# Side-chain edits in a minibinder against a single-stranded DNA-binding protein

The binder covers a surface made mostly of β-strands on the single-stranded DNA-binding protein of Intestinibaculum porci. Aromatic and aliphatic side chains lie there among charged and polar ones, and the 86-residue binder rests two helices across them. Every structure and binding outcome here comes from computation, with no experimental measurement behind it.

Target: MNSVQLIGNIATDLTLSKTQNGKDVVRFLLAVNFRDHADFIPVEAWNNLALNVHQYCQKGSKIAVVGYLHQYNTMEEEKRHLHIRVVAMQVDFLSPHVNDILDDEWSDEAEE

Starting design: GILRKTIEVKADVSLNVIEFIIETVAGRYPGIRFRASVRREGDLIRITLEADSEQATSETPDELVRLVREAYEDVVRYRRRLRRRQ

Predicted structure:
Amino acid sequence: MNSVQLIGNIATDLTLSKTQNGKDVVRFLLAVNFRDHADFIPVEAWNNLALNVHQYCQKGSKIAVVGYLHQYNTMEEEKRHLHIRVVAMQVDFLSPHVNDILDDEWSDEAEE
Amino acid sequence: GILRKTIEVKADVSLNVIEFIIETVAGRYPGIRFRASVRREGDLIRITLEADSEQATSETPDELVRLVREAYEDVVRYRRRLRRRQ
């Protein structure tokens, strides 16, 4: 069995991309909070789910993800790099209804 | 020829997170093959991006590096805000 359930905030911009096979994908980091810190979990969504996430979510949106862990390797100068990410099977949109605007505070670096 | 750009960020996120950011940003340029080298060097992570000049202009690695840095800063900013809520 390979199943993952996460609730967190989208921490990075959502860009809809296409693979070489022409499939739609959205990749983002999901901030999953625990006490005073967060884990940043790599998540990807494909095809119709990617289109829906890109359309209905933005950086700061709170979502629930149901998916599975996917491992793949990259090669860089004879070294194997192991990557683990969550492939989303379902996304529930939890927070665009009320205070997504409050996440605008993420851009306060311009205050000085 | 090879177009190359190098940046450094603080080593306060995992290399896996950095590599995922690079893959995500590179997906905006599907016609360009990028090679990335990500190495921890003490308190810094060094990121080197390479692209074939036949597929990209000299500005393309600069743009990709900028987007990678912006995503890194989003992570750092989120952590900062989370700590302040205590």

Each round edits one binder residue in the best design so far and is judged against that design.

## Round 1: Ala71Asn

Ala71, in the binder's second helix, only grazes target Thr12. Replacing it with asparagine is predicted to destabilize the complex greatly. Asn71 packs against target Thr12 and hydrogen-bonds to the backbone of Asp13, but its extra bulk may crowd a closely fitting spot.

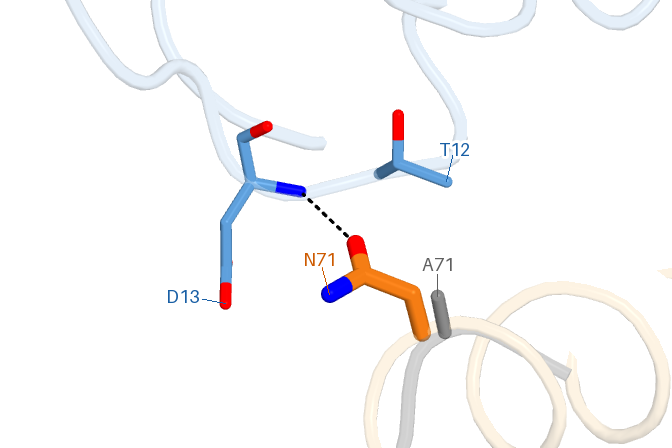
Ala71Asn beside target Thr12 and Asp13, with the old side chain gray, the new one orange and target residues blue. Only one of the repeated predictions is pictured each time, with dashes for its possible hydrogen bonds; a bond that most other predictions lack is treated as absent in the text.

## Round 2: Ala71Ile

The same alanine beside target Thr12 becomes isoleucine, and predicted affinity falls steeply. The model cannot place this variant reliably. Since polar and nonpolar replacements both fare badly, the likely problem is size, and Ala71 stays.

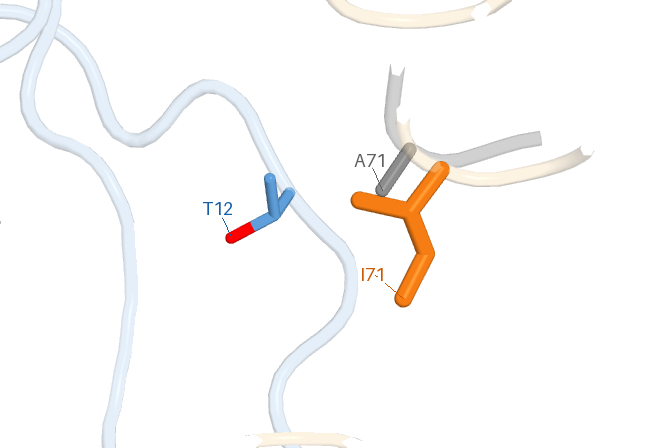
Ala71Ile near target Thr12.

## Round 3: Glu23Val

Glu23, in the first helix, forms salt bridges with target Arg27 and Arg85 and a hydrogen bond with Tyr72. The valine variant ranks worse and is dropped. Val23 still leans on target Arg27, but it lacks the carboxylate that probably suits this basic patch.

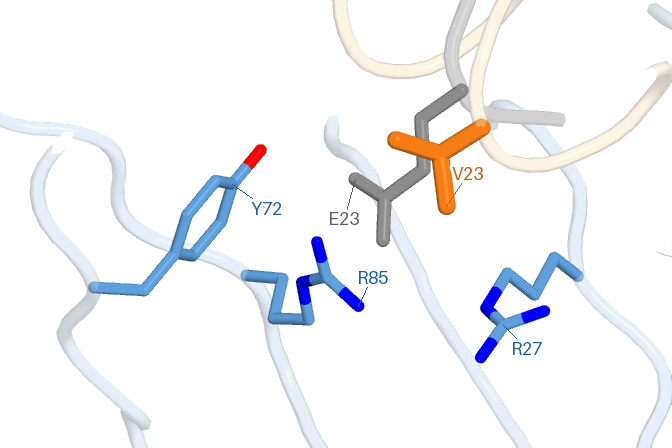
Glu23Val with target Arg27, Tyr72 and Arg85.

## Round 4: Glu19Ile

Glu19, also in the first helix, lies against target His83 and near the similarly charged Glu76. With isoleucine here, the design is predicted to bind worse. Ile19 keeps the histidine contact and removes the apparent repulsion, so the contacts offer no clear explanation. Glu19 is retained.

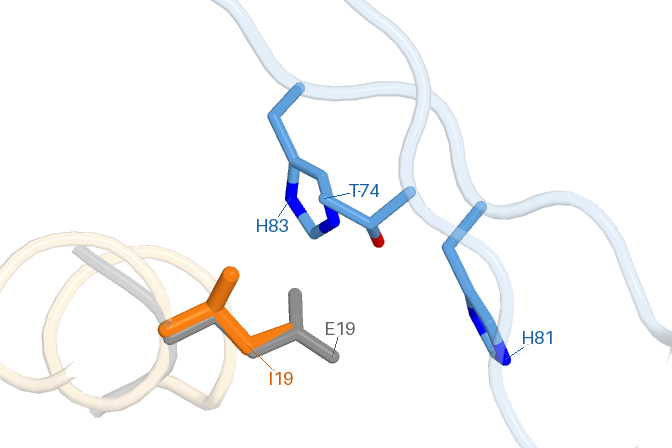
Glu19Ile with target Thr74, His81 and His83.

## Round 5: Arg79Phe

Arg79, in the second helix, rests on target Phe40. Phenylalanine makes the design far less likely to bind, by the model, and is discarded. Pairing aromatic rings is chemically plausible, but no dependable binding geometry emerges, leaving the cause uncertain.

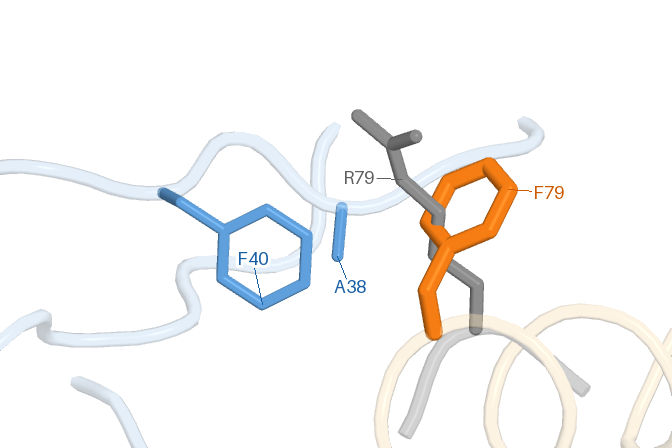
Arg79Phe near target Ala38 and Phe40.

## Round 6: Arg28Phe

Binder Arg28 touches target Thr15. Changing it to phenylalanine is predicted to destabilize the complex severely, so arginine stays. The ring still meets the threonine, but binder Glu23 loses its packing and salt bridge with target Arg27. A rigid side chain here may shift the first helix.

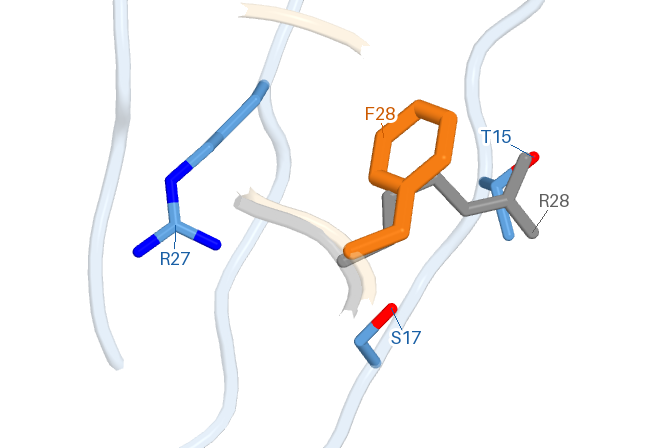
Arg28Phe with target Thr15, Ser17 and Arg27, the old binder overlaid on the new pose.

## Round 7: Tyr78Ala

Tyr78, in the second helix, hydrogen-bonds to target Asn9 and Asn33 and packs against both, as well as Ala31, Ala38 and Phe40. Predicted affinity falls with alanine, which is not kept. Ala78 reaches only target Phe40, and binder Leu82 loses touch with target Asp36 and His37. Tyrosine probably suits this mixed site by offering both a broad ring and a hydroxyl.

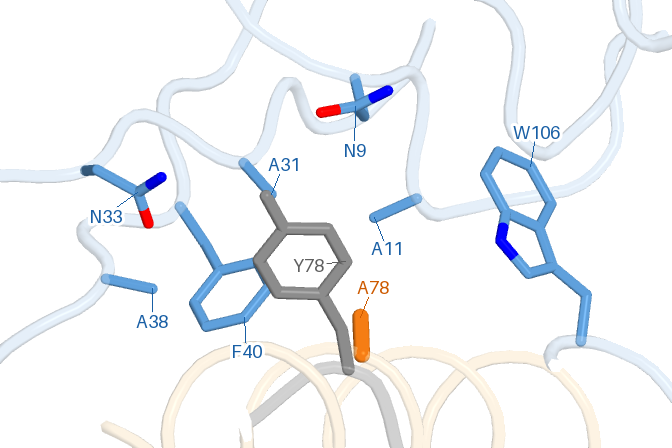
Tyr78Ala among target Asn9, Ala31, Asn33, Ala38 and Phe40.

## Round 8: Leu82Ala

One turn further along, Leu82 nestles against target Asn33, Asp36, His37 and Ala38. The alanine variant ranks far worse and is set aside. Ala82 makes only faint contact, and binder Tyr78 no longer packs against target Asn33. Leucine's bulk seems to fill this site and steady its neighbor.

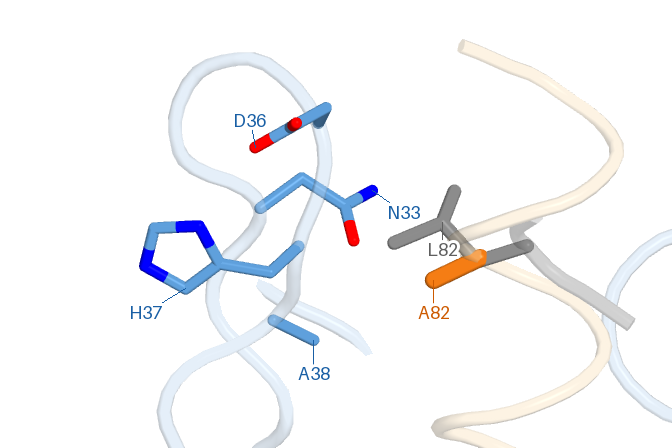
Leu82Ala with target Asn33, Asp36, His37 and Ala38.

## Round 9: Arg83Tyr

Arg83, near the end of the second helix, brushes target Asp36. Tyrosine is predicted to bind worse, leaving the starting design in place. Tyr83 finds no lasting partner, and the cost may reflect the loss of a positive charge near the aspartate.

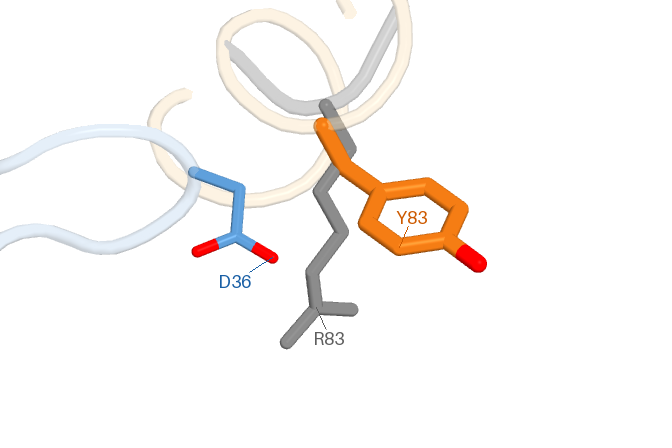
Arg83Tyr near target Asp36.

## Round 10: Glu70Lys

Glu70, in the second helix, has no consistent contact with the target. Reversing its charge is predicted to stabilize the complex, and this variant becomes the best design so far. Lys70 forms salt bridges with target Asp13 and Asp108, which apparently outweigh its closeness to target Lys59. It may also offset the unfavorable pairing of binder Asp74 with target Asp13.

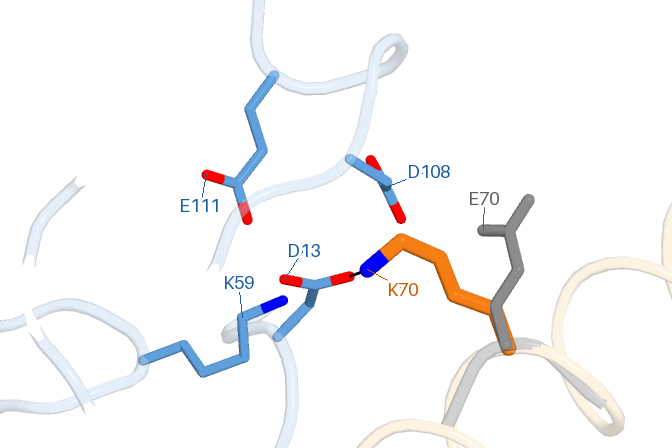
Glu70Lys with target Asp13, Lys59, Asp108 and Glu111.

## Round 11: Tyr78Ile

In the Lys70 design, Tyr78 keeps its earlier partners and also meets target Leu102 and Trp106. With isoleucine, predicted affinity falls sharply, so tyrosine stays. Ile78 packs against target Asn9, Ala11 and Phe40 without the hydrogen bonds, and the salt bridge from binder Glu23 to target Arg27 disappears. As with alanine, an aliphatic group seems unable to replace the ring and hydroxyl.

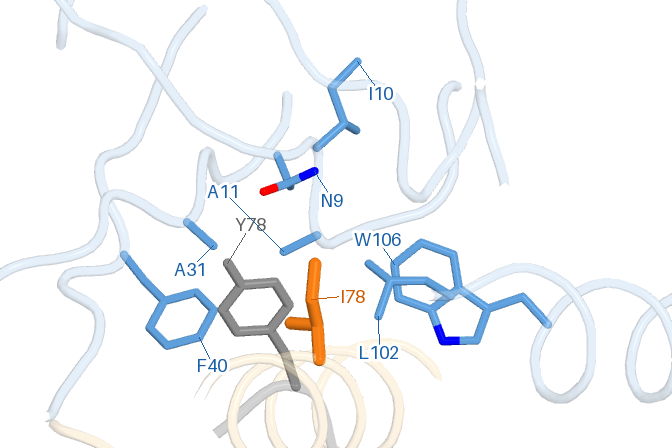
Tyr78Ile with target Asn9, Ala11, Phe40, Leu102 and Trp106.

## Round 12: Thr24Ala

Thr24, in the first helix, sits against target Arg27. The alanine variant ranks better and is carried forward with Lys70. Ala24 keeps the same contact, while binder Lys70 loses its salt bridge to target Asp108 and binder Asp74 is no longer near that like charge. These changes do not clearly explain the gain, though alanine's small size and preference for helices may help.

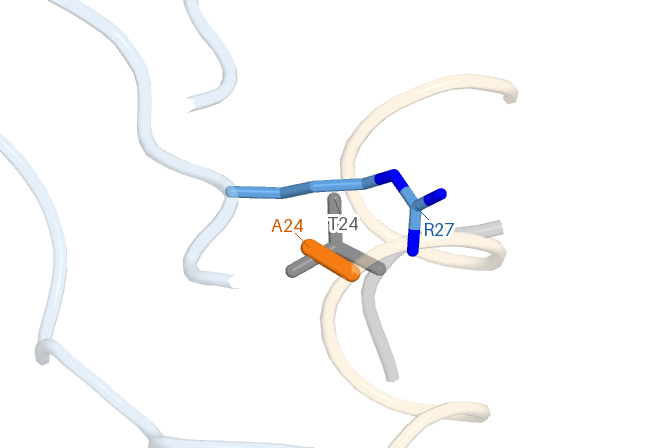
Thr24Ala against target Arg27.

## Round 13: Phe20Met

Phe20, in the first helix, packs among target Arg27, Phe28, Leu29, Pro42 and Arg85. By the model, the methionine variant is much less likely to bind, and it is dropped. Met20 retains only target Pro42, and binder Ile21 and Glu23 lose their packing against target Leu29 and Arg27, respectively. A flexible chain probably fills this site less well than phenylalanine's flat ring.

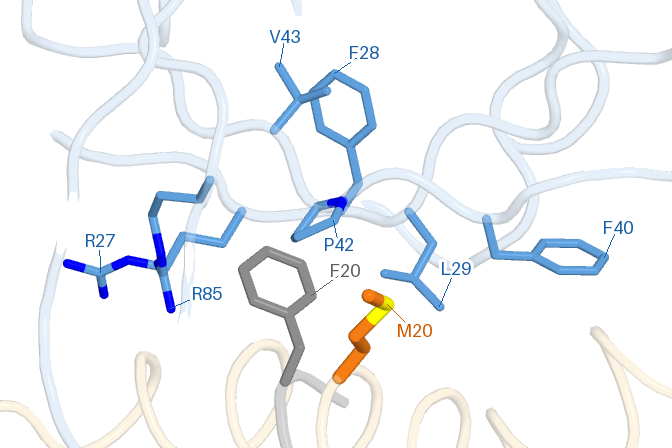
Phe20Met with target Arg27, Phe28, Leu29, Pro42 and Arg85.

## Round 14: Asp43Glu

Asp43 lies in a binder loop with no regular target contact. Glutamate leaves predicted affinity essentially unchanged and is not adopted. Glu43 also stays clear of the target. Salt bridges appear elsewhere, from binder Lys70 and Arg77 to target Asp108 and Glu111, without evident benefit.

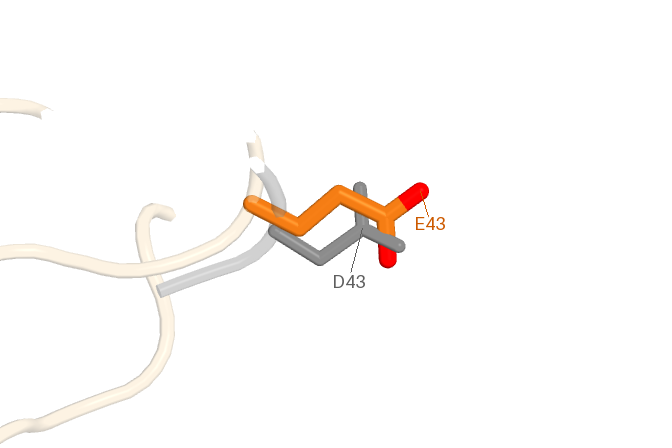
Asp43Glu, with no target residue close enough to be drawn.

## Round 15: Arg81Ala

Arg81, in the second helix, now only skims target Asp103. Trimming it to alanine gives a design that ranks about the same, so arginine remains. Ala81 is just as loosely engaged, near target Ile101, which suggests that this position contributes little.

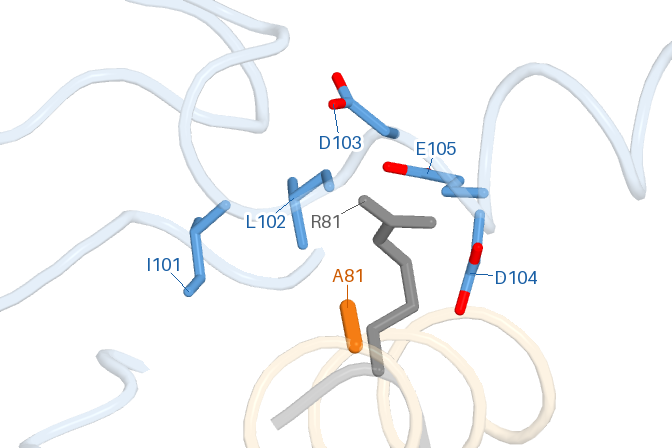
Arg81Ala beside target Ile101 and Asp103.

## Round 16: Phe20Tyr

Phe20, still seated among target Arg27, Phe28, Leu29, Pro42 and Arg85, gains a hydroxyl. This edit is predicted to destabilize the complex, though less than methionine did, and is not kept. Tyr20 meets target Leu29, Pro42 and His83, and binder Glu23 loses its salt bridge to target Arg27. The site seems to favor a ring while leaving little room for the hydroxyl.

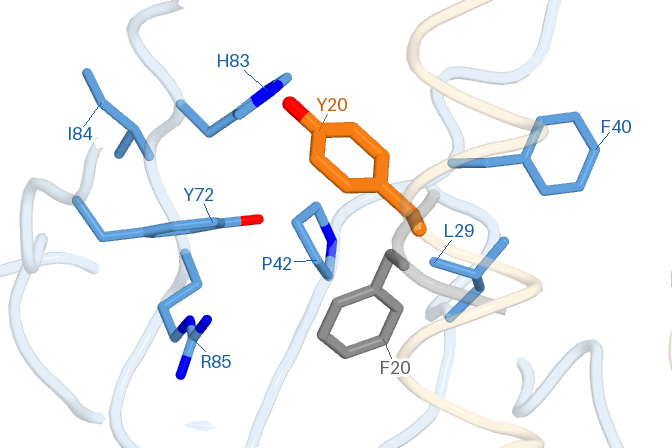
Phe20Tyr with target Leu29, Pro42, His83 and Arg85.

## Round 17: Val17Glu

Val17, in the first helix, lightly touches target Leu29 and Phe40. The glutamate variant is predicted to bind much worse and is discarded. Glu17 only grazes target Phe40, and placing a charge beside this nonpolar patch without a partner is probably costly.

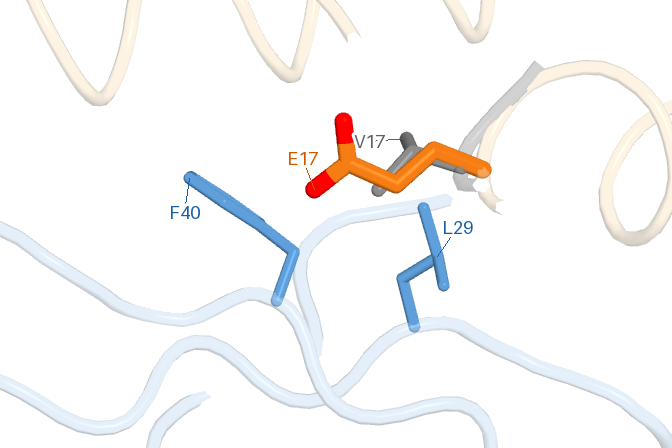
Val17Glu near target Leu29 and Phe40.

## The final design: Thr24Ala + Glu70Lys

The best design overall carries Thr24Ala + Glu70Lys. It ranks far better than the starting design, and its interface is predicted with confidence.

Final design: GILRKTIEVKADVSLNVIEFIIEAVAGRYPGIRFRASVRREGDLIRITLEADSEQATSETPDELVRLVRKAYEDVVRYRRRLRRRQ

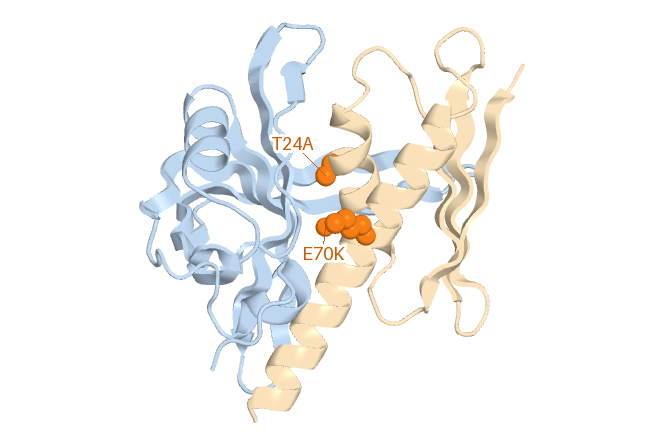
The whole final complex, with the target pale blue, the binder pale orange and the Thr24Ala + Glu70Lys side chains as orange spheres.

## What the predictions favor on this target

The predictions favor an interface carried by three large binder side chains. Phenylalanine at position 20 fits beside target Leu29 and Pro42, tyrosine at 78 combines packing with hydrogen bonds to target Asn9 and Asn33, and leucine at 82 fills the site by target His37 and Ala38.

Around these, the model prefers complementary charges: binder Glu23 against target Arg27 and Arg85, and binder Lys70 against target Asp13. Small side chains suit binder positions 24 and 71, and nonpolar valine suits 17. Binder Glu19, Arg28, Arg79 and Arg83 each outrank the one replacement tried, whereas positions 43 and 81 tolerate their edits.

The changes to avoid, by these predictions, are shrinking or reshaping the three anchors, enlarging position 71, removing the acid at 19 or 23, putting one at 17, and swapping the arginines at 28, 79 or 83 for aromatic rings.